# Changes to a minibinder against a DUF371 domain-containing protein

Target, a DUF371 domain-containing protein: MKILDKFYAFGHENVMGSHKTTIEITKDNYLTKKGDCIVGINSSKGCIDLSPELKKSLKKGRKIKVILEVDNYQDHFFGFGNNMLKLQDANDIVFRKSNFVCERTVLTNCTKSASDLSRDLIENLKESGRRLSIKFEEY

Starting minibinder: QNKLFDKVKKKLSKKDYEKFLKLFQIYDKSAKQGGDPEAIKKIVKLIAKYDKELAKEFLDFII

Predicted structure:
Amino acid sequence: MKILDKFYAFGHENVMGSHKTTIEITKDNYLTKKGDCIVGINSSKGCIDLSPELKKSLKKGRKIKVILEVDNYQDHFFGFGNNMLKLQDANDIVFRKSNFVCERTVLTNCTKSASDLSRDLIENLKESGRRLSIKFEEY
Amino acid sequence: QNKLFDKVKKKLSKKDYEKFLKLFQIYDKSAKQGGDPEAIKKIVKLIAKYDKELAKEFLDFII
């Protein structure tokens, strides 16, 4: 398995992990319970910061495995790149079950949304300061 | 593969599909604040002009 990129973000007491269509990671330093798609804050990367290798694979429409890990809890899902991806947003990274593309979209047609992630993983992300690791593998 | 957006594109006129995409972007930008009920209402009404079952399917998907 070839690792195309990795980065980190942090949990927050208001992580809900209940959004039915997306998973979002953001550089924002705040989160309210209304932001139920957000599973990590204070992200080390936004779309614009993703590695050139990952961006190339995404623009080719490749299938990507995303691995999320906090402590000894891990989950994964799959999504697809798209030649229409802009990958320009400085702040957010969004994974979508739909094929909607905007400046924040990194993967479309994902196999999981926030609500589909392991509840053990989500529960551990509810502790502020817990480090979430995000890894992208070419599948 | 999510077929729902493909269905909306196929059903709507080109002009109304462009309007749908703009409305969905407004809704999506509001996700950090719990969404935008007015944007959702407009999306549902727009799709319902063409196909009421598809409008319900779309609402169920995003709610």

All structures and effects described here came from computation, and none was measured by experiment.

## Trial 1: F5->Y + F24->A

F5->Y + F24->A was predicted to be harmless, and the starting design remained the current lead. In the binder's first helix, Y5 kept the phenylalanine's packing against target S98 and F100 but lost N99. In the second helix, A24 still reached F100, although binder L21 no longer did. A large ring at 24 thus seemed dispensable.

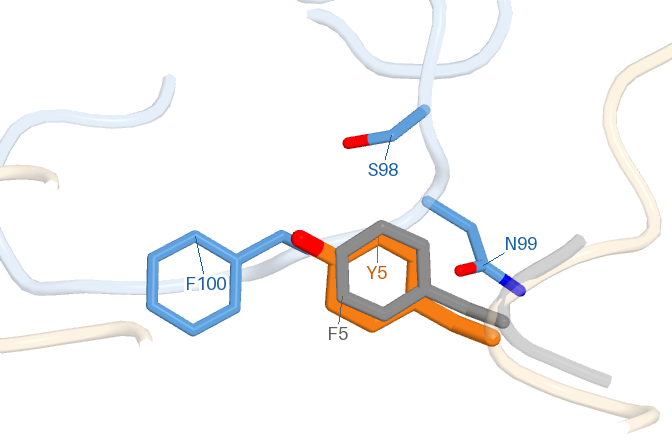
Binder F5->Y beside target S98, N99 and F100, with the old side chain gray, the new one orange and target residues blue. Only one of the repeated predictions is pictured each time, with dashes for its possible hydrogen bonds; the text goes by what most predictions agree on, which may be fewer bonds.

## Trial 2: Q25->M + Y27->M + Q33->G

Q25->M + Y27->M + Q33->G ranked worse. Binder Q25 and Y27, in the second helix, had only grazed target F100 and H19, respectively, and loop residue Q33 had brushed target K34. The variant had no reliable placement, and such faint contacts did not explain the loss.

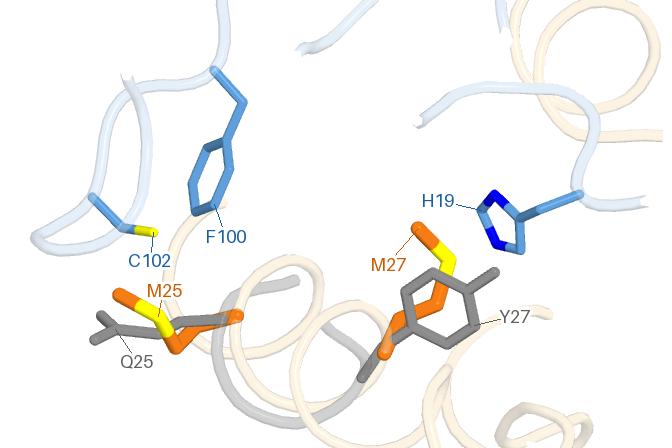
Binder Q25->M and Y27->M with target H19, F100 and C102.

## Trial 3: F5->K + Y27->R

F5->K + Y27->R was predicted to be very harmful, leaving the binding position uncertain. Both changes traded an aromatic ring for a flexible positive chain. Binder F5 had covered target S98, N99 and F100, so it was plausibly a greater loss than the peripheral Y27.

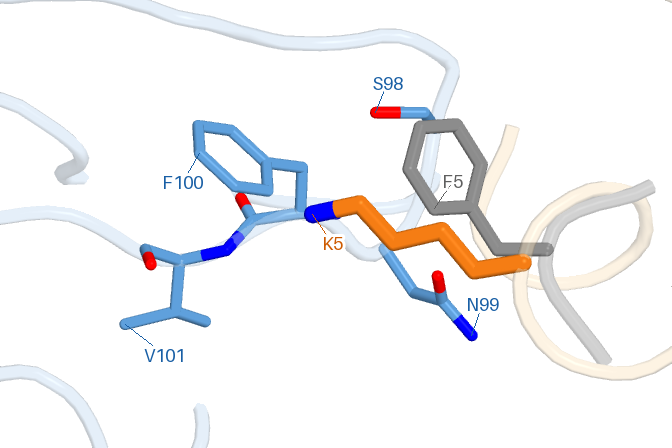
Binder F5->K, laid onto the earlier pose, with target S98, N99, F100 and V101.

## Trial 4: F5->M + D28->K

With F5->M + D28->K, the design ranked far worse and could not be placed confidently. Binder D28, in the second helix, had formed salt bridges with target R96 and R104, made a backbone hydrogen bond with R104 and rested against F100. Lysine would probably repel both arginines, though losing the ring at 5 may also have mattered.

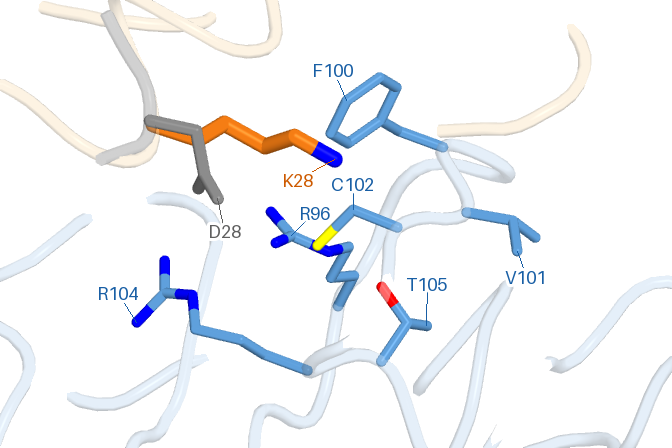
Binder D28->K, laid onto the earlier pose, with target R96, F100 and R104.

## Trial 5: F5->Y + A31->V

F5->Y + A31->V left the ranking about the same. Binder A31 had hardly reached the target, whereas valine's branched side chain packed against target H19 and C37. Binder N2 also gained contact with target N99. These gains may have been offset: Y5 packed only on S98, and binder D6, F61 and I63 lost their contacts with target N99, S98 and K20, respectively.

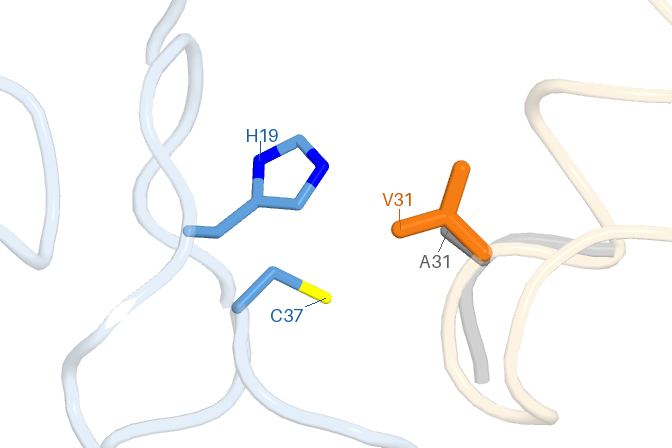
Binder A31->V with target H19 and C37.

## Trial 6: K3->D + Q33->M

K3->D + Q33->M was predicted to be helpful and became the current lead. In the binder's opening loop, K3 had made no lasting contact. D3 packed against target S98 and N99 and hydrogen-bonded to both the side chain and backbone of N99, while binder N2 left S98. Since M33 merely brushed target K34, the short, hydrogen-bond-accepting aspartate was the likelier contributor.

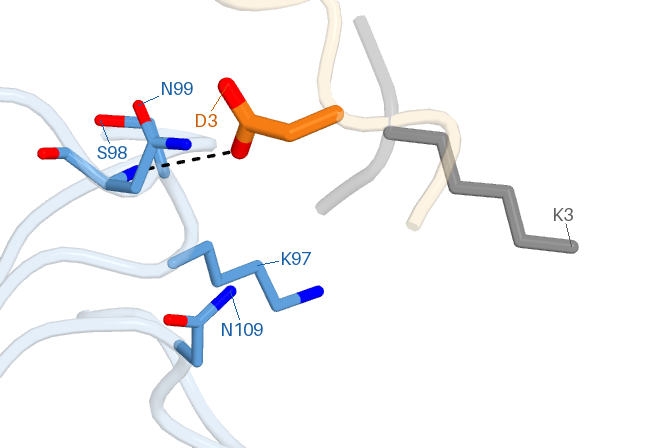
Binder K3->D with target K97, S98, N99 and N109.

## Trial 7: D3->R + M33->E

D3->R + M33->E was predicted to bind worse. Binder R3 lost all steady contact with target S98 and N99, and E33 only skimmed target Y30 and K34. Long and positive, arginine probably could not replace aspartate as an acceptor.

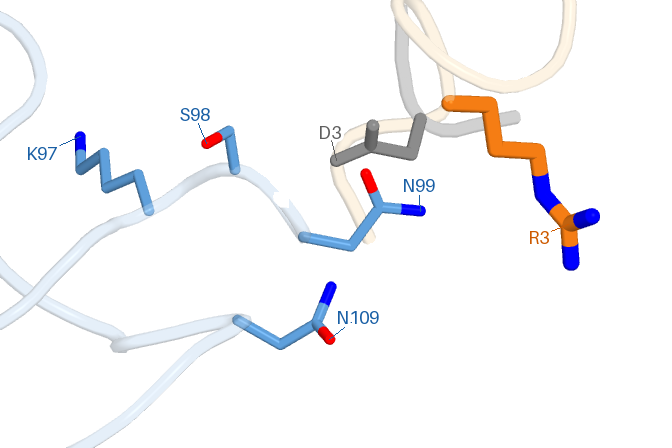
Binder D3->R with target S98, N99 and N109.

## Trial 8: D3->T + I63->V

The pair D3->T + I63->V ranked worse. Although small and polar, binder T3 kept none of the aspartate's contacts. At the binder's C terminus, V63 made a backbone hydrogen bond with target K20, which I63 had only grazed in the current lead, but this apparently did not compensate.

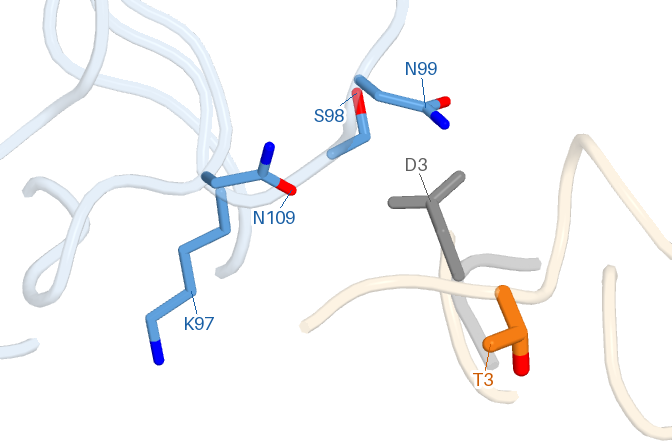
Binder D3->T with target K97, S98 and N99.

## Trial 9: F24->H + M33->R

F24->H + M33->R was predicted to be harmful. Binder H24 still packed against target F100, and R33 remained at the fringe of target K34, so the contacts offered no clear explanation. A polar ring against F100 or a positive charge near K34 might have been unfavorable.

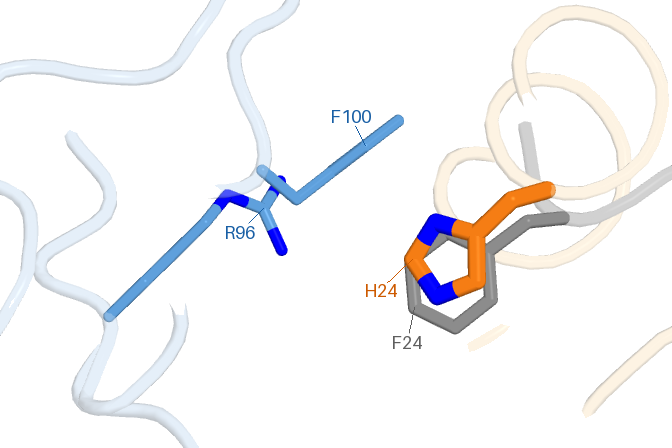
Binder F24->H with target R96 and F100.

## Trial 10: N2->P + L23->I + F61->Y

N2->P + L23->I + F61->Y ranked better, and all three changes passed into the current lead. Binder positions 2 and 23 had no steady target contact before or after. In the last helix, Y61 kept the packing on target T21 and added S98. Tyrosine may suit these hydroxyl-bearing neighbors, but the other changes could have acted through the binder's own shape.

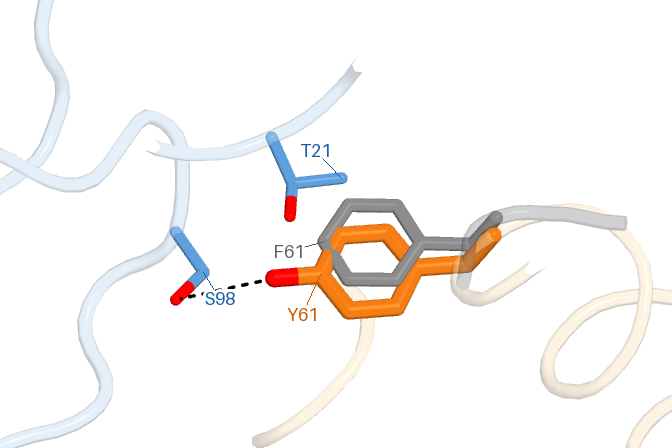
Binder F61->Y with target T21 and S98.

## Trial 11: D3->Y + G34->Y

D3->Y + G34->Y was predicted to bind far worse. Binder Y3 gave up the packing and hydrogen bonds at target S98 and N99, while Y34 scarcely met target K34, like the glycine before it. Replacing that glycine may also have strained the binder's loop.

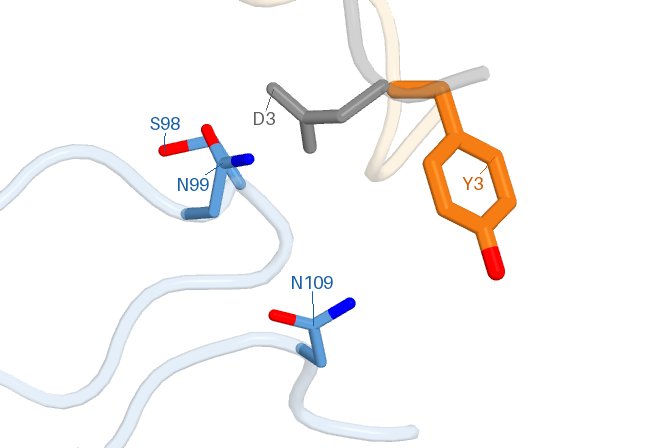
Binder D3->Y with target S98, N99 and N109.

## Trial 12: F24->R + K29->P + K32->I

After F24->R + K29->P + K32->I, the design ranked far worse and had no dependable pose. Binder K32, in the loop after the second helix, had formed salt bridges with target E24, D28 and D92 and packed against I38. Isoleucine could not pair with those acids. Proline at 29 may also have distorted the helix, and R24 put a charge where phenylalanine had met target F100.

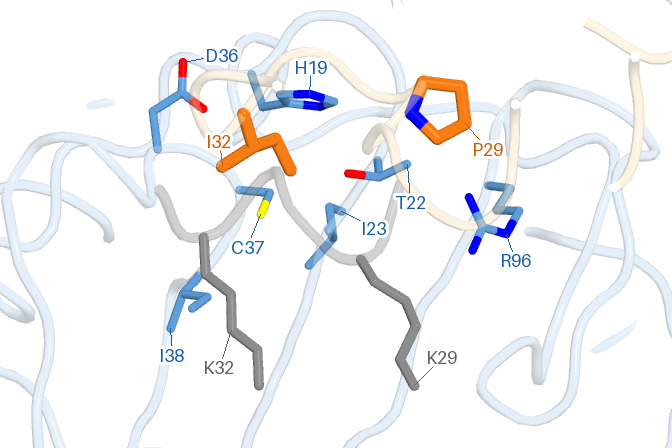
Binder K32->I and K29->P, laid onto the earlier pose, with target H19, C37, I38 and R96.

## Trial 13: D3->K + K32->H + Y61->F

D3->K + K32->H + Y61->F was predicted to be very harmful. Binder H32 hydrogen-bonded to target E24 and kept the I38 packing and the backbone bond to G35, but the shorter, mostly neutral ring made no salt bridges. K3 lost hold of target S98 and N99. Because F61 retained the tyrosine's contacts, positions 3 and 32 were the likelier causes.

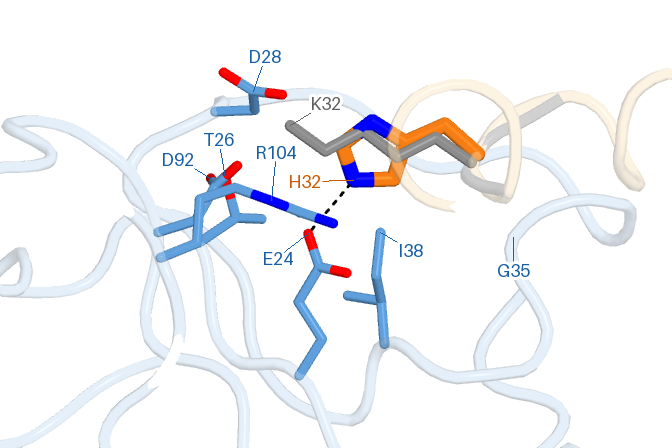
Binder K32->H with target E24, D28, G35, I38 and D92.

## Trial 14: D3->Q + K29->L + K32->S

D3->Q + K29->L + K32->S ranked worse. Binder Q3 only grazed target N99 and N109, and S32 kept just the backbone bond to target G35. L29 packed against target R104, which lysine had hardly reached, perhaps softening the loss of the two charged anchors.

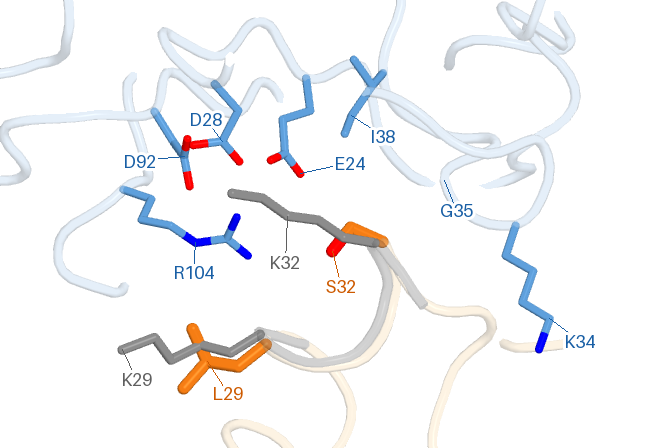
Binder K32->S and K29->L with target E24, D28, G35, D92 and R104.

## Trial 15: D3->S + K32->F

Predicted binding was far worse with D3->S + K32->F. Binder S3 retained a hydrogen bond to target N99 but lost the packing and the bond to its backbone. F32 kept only the backbone bond to target G35. That bond had survived with histidine, serine and phenylalanine alike, suggesting that it was insufficient by itself.

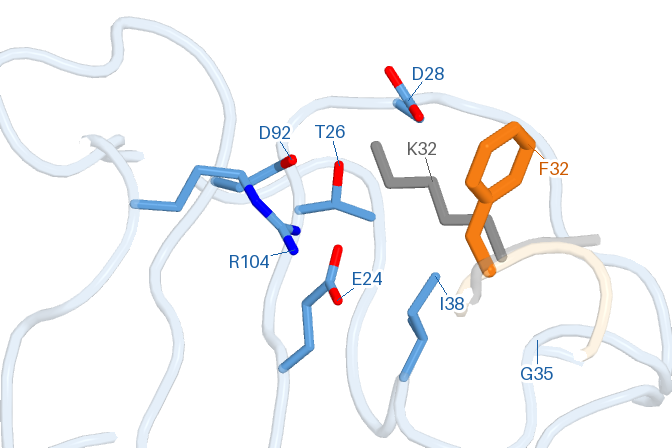
Binder K32->F with target E24, D28, G35, I38 and D92.

## Trial 16: Q25->E + K29->R + A31->I

Q25->E + K29->R + A31->I was predicted to be helpful and became the current lead. Along the binder's second helix, E25 packed on target C102, replacing the glutamine's hydrogen bond to E103. R29 lay against target R104 despite their like charges, and I31 packed against H19 and C37. This added packing may have outweighed binder K32's lost salt bridge to target D92. Valine at 31 had reached the same residues without a net gain, so isoleucine could not be credited alone.

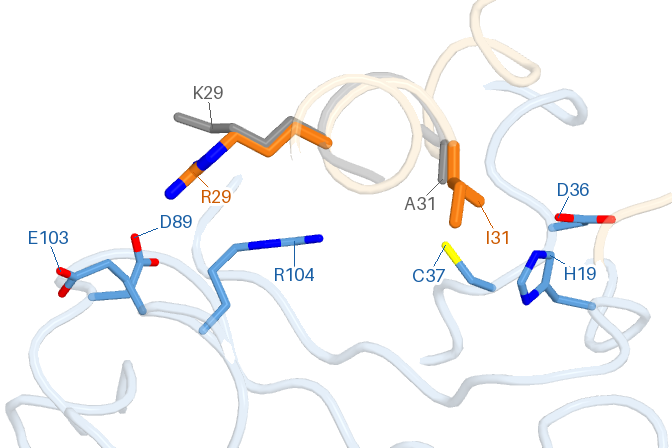
Binder A31->I and K29->R with target H19, C37, D89 and R104.

## Trial 17: D3->M + D28->Y + R29->D

D3->M + D28->Y + R29->D ranked far worse, with no trustworthy pose. The changes removed the binder carboxylates that had held target N99 and the R96 and R104 pair, along with the arginine lying against R104. An acid at 29 apparently could not make up for these losses.

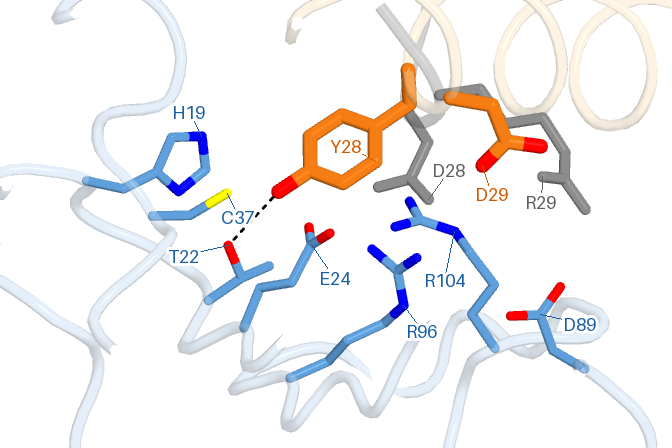
Binder D28->Y and R29->D with target D89, R96 and R104.

## Trial 18: D6->E + I63->V

Though chemically conservative, D6->E + I63->V was predicted to bind worse. In the binder's first helix, E6 kept the hydrogen bond to target N99, while V63 lost the backbone bond to target K20. Valine had made that bond in trial 8, so its loss was an uncertain explanation. The longer, more flexible glutamate may also have carried a cost.

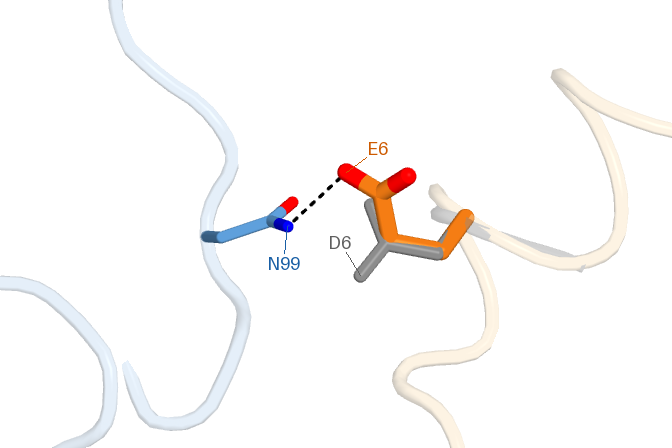
Binder D6->E with target N99.

## Trial 19: L4->I + M33->Y

L4->I + M33->Y ranked better and was carried forward. Binder position 4, in the first helix, stayed without steady target contact. In the loop, methionine had only brushed target K34, whereas Y33 hydrogen-bonded to target Y30. Its long ring and hydroxyl plausibly supplied the gain, though the change was not tested alone.

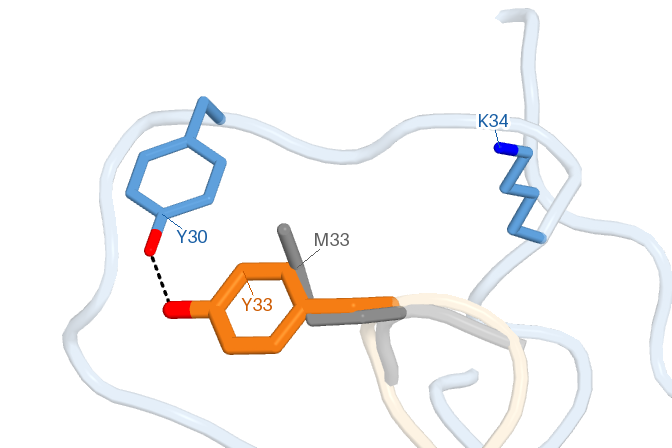
Binder M33->Y with target Y30 and K34.

## The final design and what the target favored

The best design overall came from trial 19: QPDIFDKVKKKLSKKDYEKFLKIFEIYDRSIKYGGDPEAIKKIVKLIAKYDKELAKEFLDYII

It ranked far better than the start and had a confidently predicted interface, in which binder R29 also formed a salt bridge with target D89.

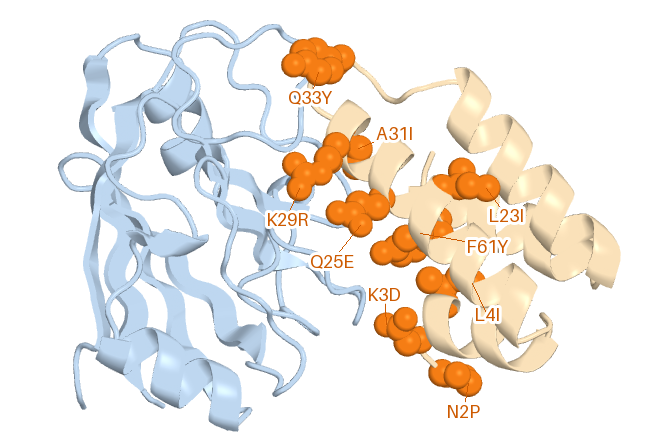
The final complex, with the target pale blue, the binder pale orange and side chains differing from the start as orange spheres.

The predictions favored three charged binder anchors: aspartate at 3 against target S98 and N99, aspartate at 28 paired with target R96 and R104, and lysine at 32 paired with target D28. Every variant that replaced one ranked worse, although always alongside other changes.

Around these anchors, they favored an aromatic ring at binder position 5 against target S98 and F100, nonpolar residues at 21 and 24 against F100, and aspartate at 6 for N99. The improved designs also carried E25 against target C102, R29 by R104 and D89, I31 against H19 and C37, Y33 bonded to Y30, and Y61 on T21, with the binder's C-terminal end hydrogen-bonded to K20.

The changes to avoid, on the same shared evidence, were neutralizing or reversing an anchor, removing the ring at 5, putting histidine or arginine at 24, placing proline within the second helix and replacing the binder's loop glycine at 34 with a bulky residue.